Side-chain recognition between a minibinder and an oomycete trafficking protein particle complex subunit

The starting design is a helical minibinder of 90 residues that lies along a helix of its target, a trafficking protein particle complex subunit from Oomycota. No binding experiments were done, and all structures and effects described here are computed predictions.

Target sequence: MIYNLYIFNRAGACLLYEEWNRSSDAMTLSDAEEEKRLMFGLIFSLKEFLRKMAPTASTTSSQSLKTFKTDTYTCHHLETASGLRFILTSDNNTGDLQDVLQHLYGNLYVELVTKNPVHDAKSTKPIKCKLFRHSVRQYMESLPCFR

Starting binder sequence: MSAEEFIKEAVELEDRVVRRAEDGSEYMKASSEIYDEIKEEFGENAALAFLYRVAARDYRLMPGYGFKGPDSLGELLDKLKELLEERMSQ

Co-folded model of the target and the binder:
């Protein structure tokens, strides 16, 4: 089961947040804004630690930041060359979602947001494109693991 | 003031900045400035200990922390702590 999607820009602004599922067994923060801050902050601190340790931590850093688990959910992470961060959360039984993250970026975000003539790449505001949001929902709902 | 005491205060300061920050850029800048200050005052190993403690704190605030196994965040943090301890023992 896939729970949430976060898209952050390089500056750490949340460009998109979607919550599709939240099982009754998930112990969640009551504040979605606090959840966004914790998610971004944890990934930032881990990335900075690993970057500064790079000669001694290279085998651990690359794989561990793509996927990591808690007791109740798995976090799946893609960082793009431009510094965008796509984060999906799922139950611990869903398996690898890296191909899903690549599709969300390359097939949906790039095609529907980046190539949009009115797109401002430096904007910190949420993505307004309704076609993008609908396409994301439609793609995610088509996945066998979505539900 | 000892390095340990300074790091503890720095983690508390970082927490206050994160809670006030309007976006991630403000908090990234503050975290980097604190790191650099600790590095200049006590060396890079102390500054790395600061980053580890910030990450460990954020993990403990997440639902379901404490899980350890393949690809678990708990196992990742244990490995990072070991790498830091190995570096400090040299």
């Amino acid at each position: 089961m896939i729970y949430n999607l976060y898209i952050f820009n390089r500056a750490g602004a949340c460009l998109l947040y979607e919550e599709w599922n939240r099982s009754s067994d998930a112990m969640t923060l009551s504040d979605a804004e606090e959840e966004k801050r914790l998610m971004f902050g944890l990934i930032f601190s881990l990335k900075e630690f690993l970057r500064k340790m790079a000669p001694t931590a290279s085998t651990t850093s690359s794989q561990s930041l793509k996927t990591f688990k808690t007791d109740t959910y798995t976090c799946h992470h893609l960082e793009t060359a431009s510094g965008l961060r796509f984060i999906l959360t799922s139950d611990n039984n869903t398996g690898d979602l890296q191909d899903v993250l690549q599709h969300l970026y390359g097939n949906l975000y790039v095609e529907l947001v980046t190539k949009n003539p009115v797109h401002d790449a430096k904007s910190t505001k949420p993505i307004k494109c309704k076609l993008f949001r609908h396409s994301v929902r439609q793609y995610m709902e088509s996945l066998p693991c979505f539900r | 003031m000892s390095a340990e005491e300074f790091i503890k205060e720095a983690v508390e300061l970082e927490d206050r900045v994160v809670r006030r920050a309007e976006d991630g850029s403000e908090y990234m800048k503050a975290s980097s400035e604190i790191y650099d200050e600790i590095k200049e005052e006590f060396g890079e190993n102390a500054a790395l200990a600061f980053l580890y403690r910030v990450a460990a704190r954020d993990y403990r605030l997440m639902p379901g922390y404490g899980f350890k196994g393949p690809d678990s965040l708990g196992e990742l943090l244990d490995k990072l702590k070991e790498l830091l301890e190995e570096r400090m023992s040299q």

Binder helices 3 and 4 cover the target's hydrophobic Leu38, Leu42, Leu46, Phe49, Leu50 and Met53, while helix 2 meets target Ala11, Phe40 and Phe44. The loop between helices 3 and 4 runs beside target Lys69 to Asp71. Each trial edits the best design so far, called the template.

The first trial combines Ser25→Asp and Phe67→Lys, and the predicted effect is to reduce binding. Asp25, in helix 2, keeps serine's backbone hydrogen bond to target Ala11. In the loop, Lys67 gains a backbone hydrogen bond with target Asp71 but gives up the ring's contact with target Thr70. Either that lost packing or the new charge at position 25 could be responsible.

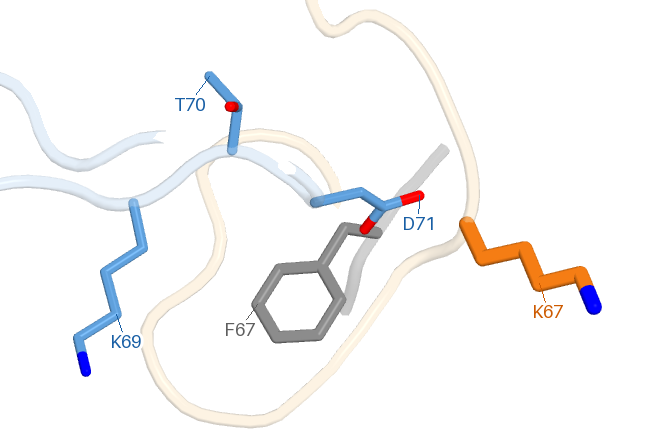
Phe67→Lys beside target Lys69, Thr70 and Asp71, with the old side chain gray, the new one orange and target residues blue. Here and below, any dashes link polar atoms that lie close in one sampled model; only those that persist from model to model count as bonds in the text.

Next to the template, the variant with Ser25→Asp and Met28→Tyr is predicted to bind worse. Met28 in helix 2 reaches target Ala11, Phe40 and Phe44, whereas tyrosine touches only Phe44. A flexible chain may fit here better than a ring, although Asp25, with its contacts unchanged, is common to both trials so far.

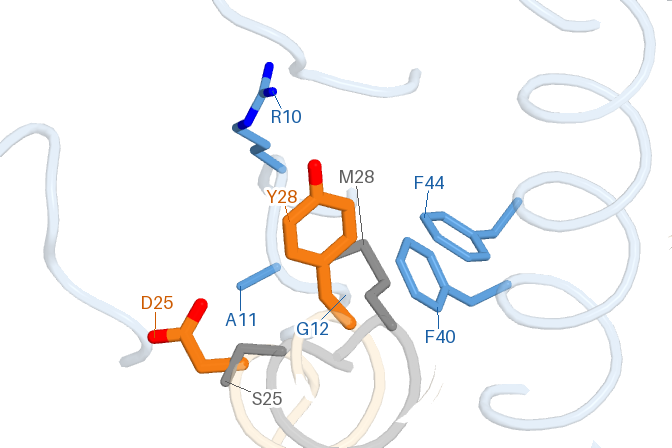
Met28→Tyr and Ser25→Asp near target Ala11, Phe40 and Phe44.

Consider the loop edits Gly64→Pro and Asp71→Thr. Predicted affinity is greatly lowered, and the model cannot place the binder reliably. In the template, Gly64 skims target Thr70 to Thr72, and binder Asp71 forms a backbone hydrogen bond with target Lys69. Proline and branched threonine both restrict a backbone, so either might distort the loop.

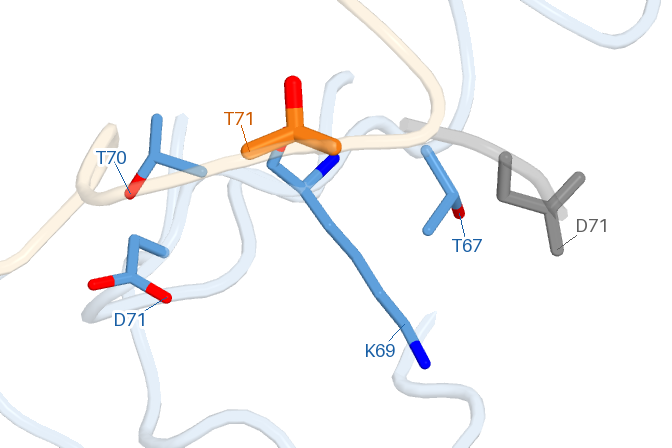
Asp71→Thr laid onto the template's pose, near target Lys69, Thr70 and Asp71.

For Leu61→Gln with Leu80→Asn, the model expects binding to rise. Gln61, in helix 3, still rests against target Leu38, and Asn80, in helix 4, keeps target Phe49 but releases Leu50. Elsewhere, binder Ala55 shifts from target Leu46 to Ser45, binder Asp58 gains a hydrogen bond to that serine, and binder Leu73 reaches target Leu46. The benefit may come from this resettling of the helices, though other contacts are lost. Both edits enter the template.

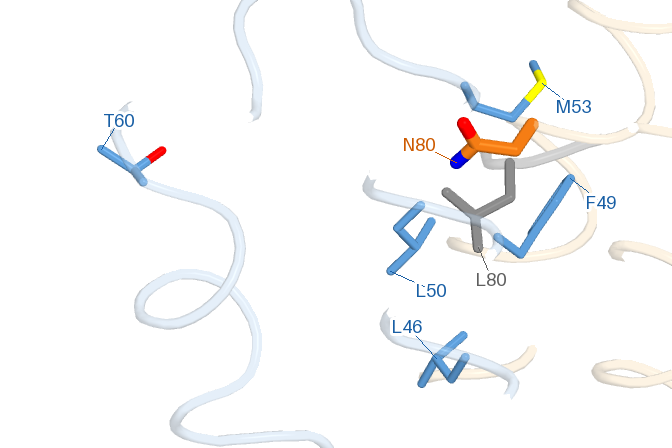
Leu80→Asn among target Leu46, Phe49, Leu50 and Met53.

The model estimates that Leu48→Lys with Glu75→Arg boosts binding. Lys48, in helix 3, retains leucine's contacts with target Lys52 and Met53 and adds a hydrogen bond to the Lys52 backbone. Lysine plausibly suits this edge because its hydrocarbon stem can pack while its tip bonds. Position 75 has no lasting target contact before or after, though an indirect contribution is possible. Both edits are carried forward.

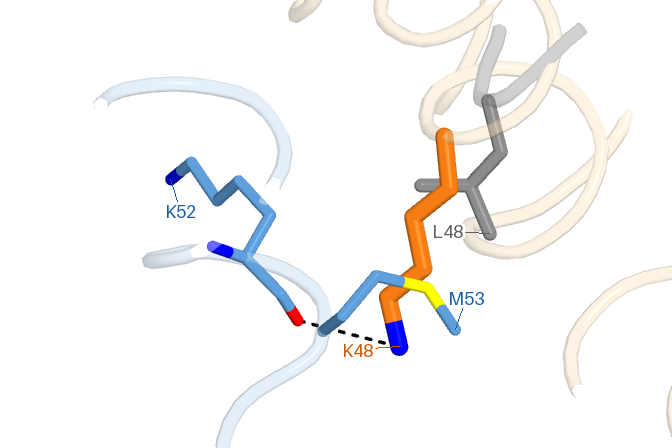
Leu48→Lys beside target Lys52 and Met53.

The predicted effect of Val11→Ala, Lys68→Ser and Leu73→Met together is to improve binding. Binder position 11 stays clear of the target. In the loop, Ser68 hydrogen bonds to target Asp71, where lysine had no steady partner. Met73, in helix 4, trades target Leu42 for Leu50 while keeping Leu46, Phe68 and the backbone bond to Lys69. Either the new bonds or methionine's reach could explain the gain, and all three edits join the template.

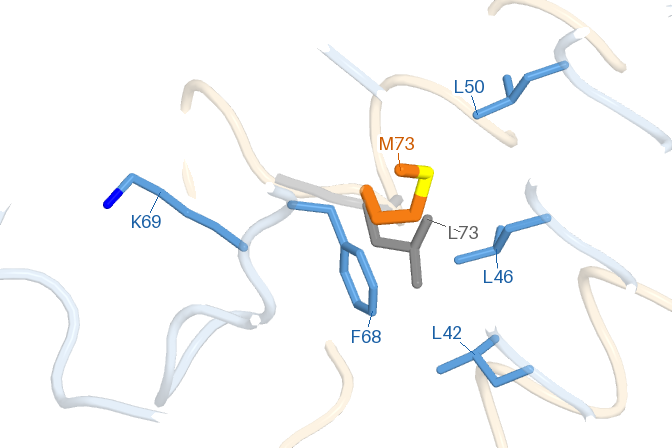
Leu73→Met among target Leu42, Leu46, Leu50, Phe68 and Lys69.

Next to this template, the variant with Gln61→Asp and Leu76→Asp is predicted to bind far worse, with no dependable placement. Gln61 had lain against target Leu38, and Leu76, in helix 4, against target Leu50. Each edit offers a short, charged side chain to a hydrophobic partner, probably at a high cost in lost hydration.

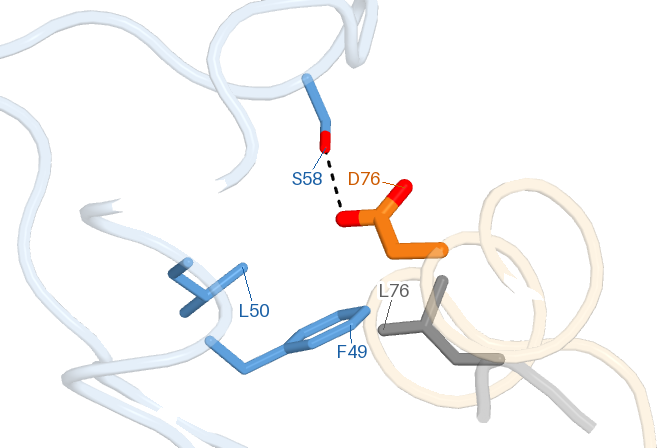
Leu76→Asp near target Phe49, Leu50 and Ser58.

Consider Val18→Leu, Met28→Gln and Met73→Leu. The modelled affinity is lowered. Position 18, in helix 1, loses its faint contact with target Arg37, and Gln28 still meets target Phe44. Leu73 does not reach target Leu50, and binder Ala55 loses target Leu46. This reinforces the case for methionine at position 73 without isolating its effect.

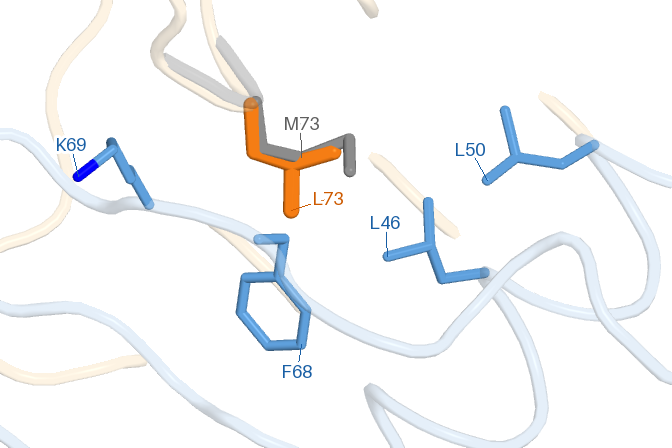
Met73→Leu near target Leu46, Leu50, Phe68 and Lys69.

For Asp58→Asn, Met62→Leu and Pro70→Ala, the model expects binding to fall sharply. Asn58, in helix 3, keeps target Leu42 and Ser45 and adds a hydrogen bond to the target's Gly41 backbone. Leu62 retains target Leu38, Met39 and Leu42, and binder position 70 remains out of contact. However, binder Gln61 leaves target Leu38, and binder Gly64 loses its backbone bonds to target Thr70 and Asp71. A displaced loop may outweigh the gains, which include a salt bridge from binder Arg19 to target Glu34.

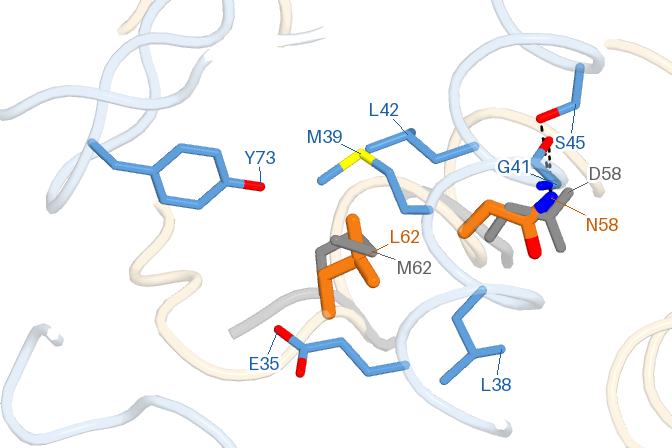
Met62→Leu and Asp58→Asn near target Leu38, Met39, Gly41, Leu42 and Ser45.

The model estimates that Val54→Ser with Leu76→Asp greatly diminishes binding, leaving the arrangement of the complex uncertain. Val54, in helix 3, had only grazed target Ser45. Suspicion falls more on Asp76, which again replaces a hydrophobic partner of target Leu50 with a charge.

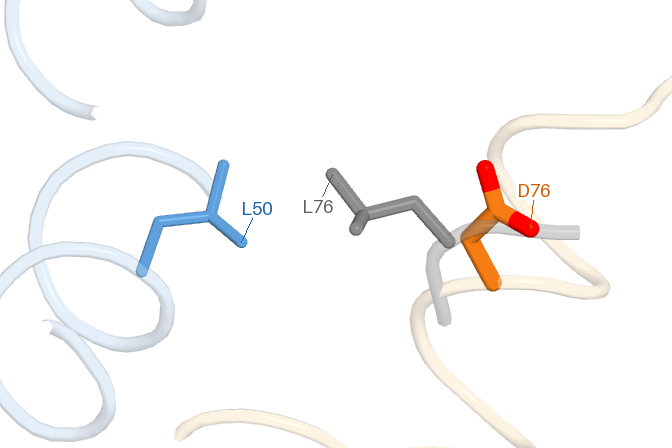
Leu76→Asp laid onto the template's pose, beside target Leu50.

The predicted effect of Ser25→Pro with Pro70→Ala is a steep reduction in binding, and no trustworthy complex emerges. Ser25 only brushes target Ala11 in the template, and Pro70 has no steady partner, so direct contacts explain little. Proline lacks an amide hydrogen and may disturb helix 2, while removing one may loosen the loop.

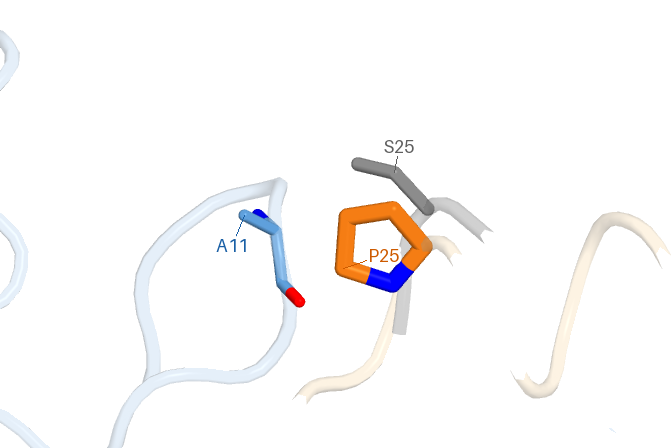
Ser25→Pro beside target Ala11.

Next to the template, the variant with Asp58→Asn and Leu76→Asp is expected to bind much worse. Asp76 withdraws almost entirely from target Leu50. Asn58 again adds its bond to target Gly41, and again binder Gln61 and Gly64 lose contacts with target Leu38, Thr70 and Asp71. The repetition suggests that Asn58 shifts the loop.

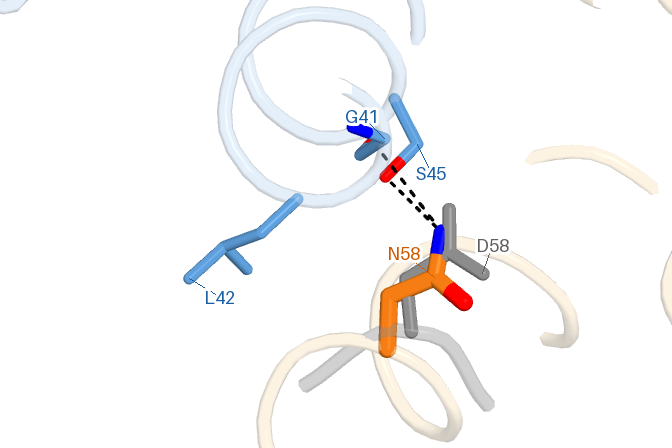
Asp58→Asn near target Gly41, Leu42 and Ser45.

Consider Ser25→Pro with Met28→Leu. Predicted affinity is much lowered, and the binder's position is unresolved. Both edits fall in helix 2, by target Ala11 and Phe44. Leucine preserves the hydrophobic character of Met28, making the recurring proline the likelier cause, though branching could also hinder the fit.

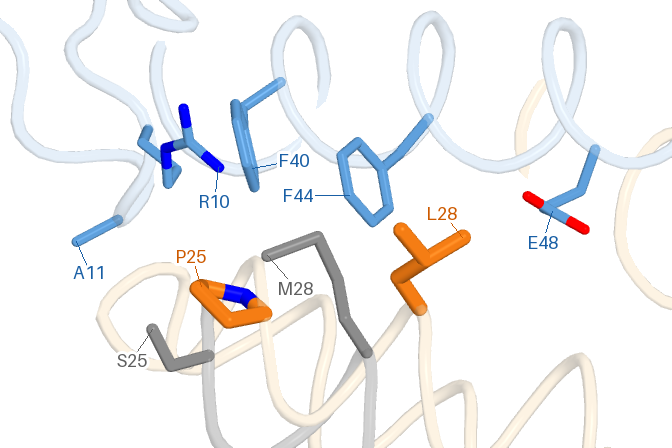
Met28→Leu and Ser25→Pro near target Ala11, Phe40 and Phe44.

For Val18→Ala with Ser25→Pro, the model expects a large fall in binding. Ala18 grazes target Arg37 as valine did, and Pro25 sits more closely against target Ala11 than serine. Yet binder Tyr27 loses target Phe40, and binder Gly64 its backbone bond to target Asp71. Closer local packing seems to come at the expense of the wider fit.

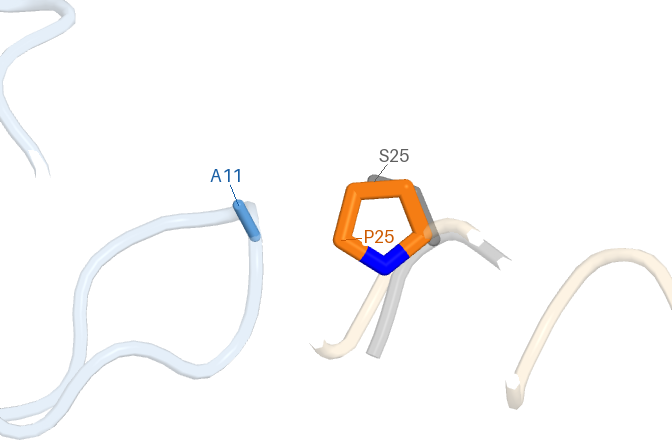
Ser25→Pro next to target Ala11.

The model estimates that Ser25→Pro with Met62→Leu severely diminishes binding, and it settles on no clear complex. Met62 had spanned target Leu38, Met39 and Leu42. Leucine kept those contacts earlier, so Pro25, which has accompanied a large predicted loss with every partner edit, is the stronger suspect.

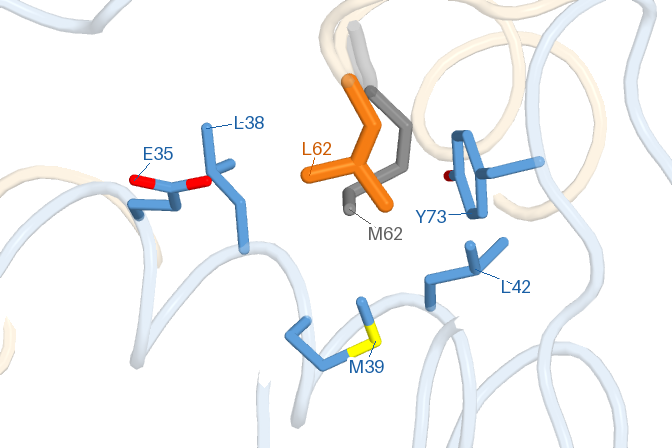
Met62→Leu among target Leu38, Met39, Leu42 and Tyr73.

The predicted effect of Leu77→Gln with Leu83→Tyr, both in helix 4, is to reduce binding greatly, with no reliable placement. Leu77 had nestled against target Leu46 and Phe49, while Leu83 only skimmed target Met53. A polar amide probably suits that hydrophobic patch poorly, though tyrosine's bulk may also matter.

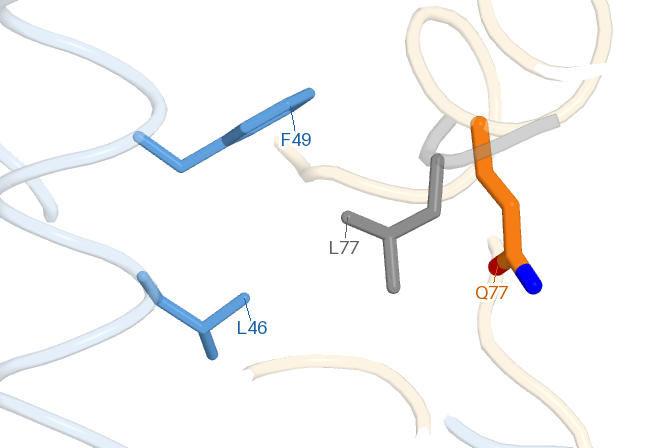
Leu77→Gln beside target Leu46 and Phe49.

Next to the template, the variant with Gly69→Arg and Leu77→Phe is predicted to bind far worse, in an uncertain orientation. Gly69, in the loop, had made a backbone hydrogen bond with target Asp71, perhaps in a shape arginine cannot easily adopt. Phenylalanine keeps position 77 hydrophobic but may crowd target Leu46 and Phe49, suggesting that size matters there as well as polarity.

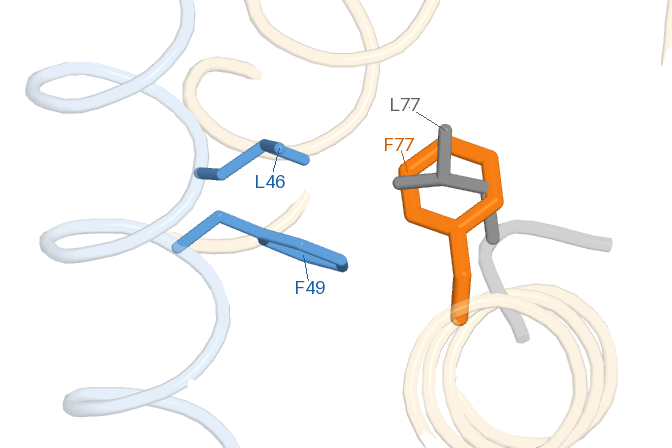
Leu77→Phe laid onto the template's pose, beside target Leu46 and Phe49.

Consider Arg19→Lys, Tyr59→Arg and Ser68→Asp. The computed affinity is greatly lowered, and the binder cannot be positioned with confidence. Lys19 preserves a positive charge that lay close to target Arg37, and Arg59 removes a ring that rested on target Thr70. Asp68 replaces a hydrogen bond donor to target Asp71 with a like charge, a plausible source of repulsion.

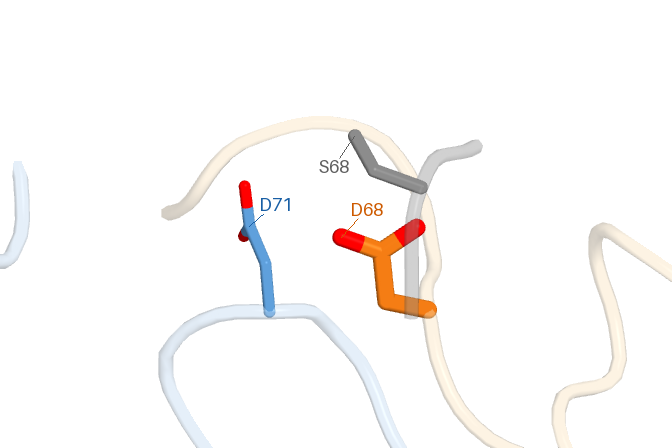
Ser68→Asp beside target Asp71.

The best design overall is the template carrying Val11→Ala, Leu48→Lys, Leu61→Gln, Lys68→Ser, Leu73→Met, Glu75→Arg and Leu80→Asn. It is predicted to bind far better than the starting design, through a confidently modelled interface.

Final binder sequence: MSAEEFIKEAAELEDRVVRRAEDGSEYMKASSEIYDEIKEEFGENAAKAFLYRVAARDYRQMPGYGFSGPDSMGRLLDKNKELLEERMSQ

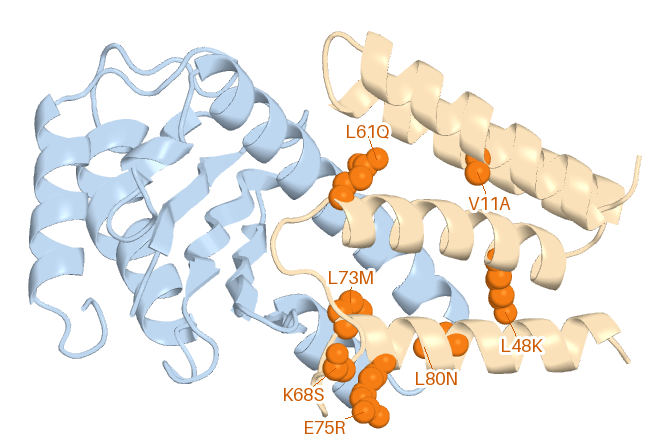
The final complex, with the target pale blue, the binder pale orange and side chains that differ from the start as orange spheres.

Because edits came in groups, the preferences of single positions remain inferences. The predictions favor a hydrophobic center, with binder Met73, Leu76 and Leu77 covering target Leu46, Phe49 and Leu50, binder Met62 on target Leu38, Met39 and Leu42, and binder Tyr27 and Met28 on target Phe44. Around it they favor polar side chains that can also pack, namely binder Lys48, Gln61 and Asn80, along with Asp58 bonded to target Ser45. Along target Thr70 to Thr72, they favor a binder loop that keeps Gly64 and Gly69 for backbone hydrogen bonds and offers a small donor, Ser68, to target Asp71.

The predictions weigh most consistently against proline at binder position 25 and aspartate at 76. They also suggest avoiding aspartate at 25 or 68, a polar or bulkier residue at 77, and changes such as Asn58 that appear to gain a local hydrogen bond while loosening the loop's hold on the target.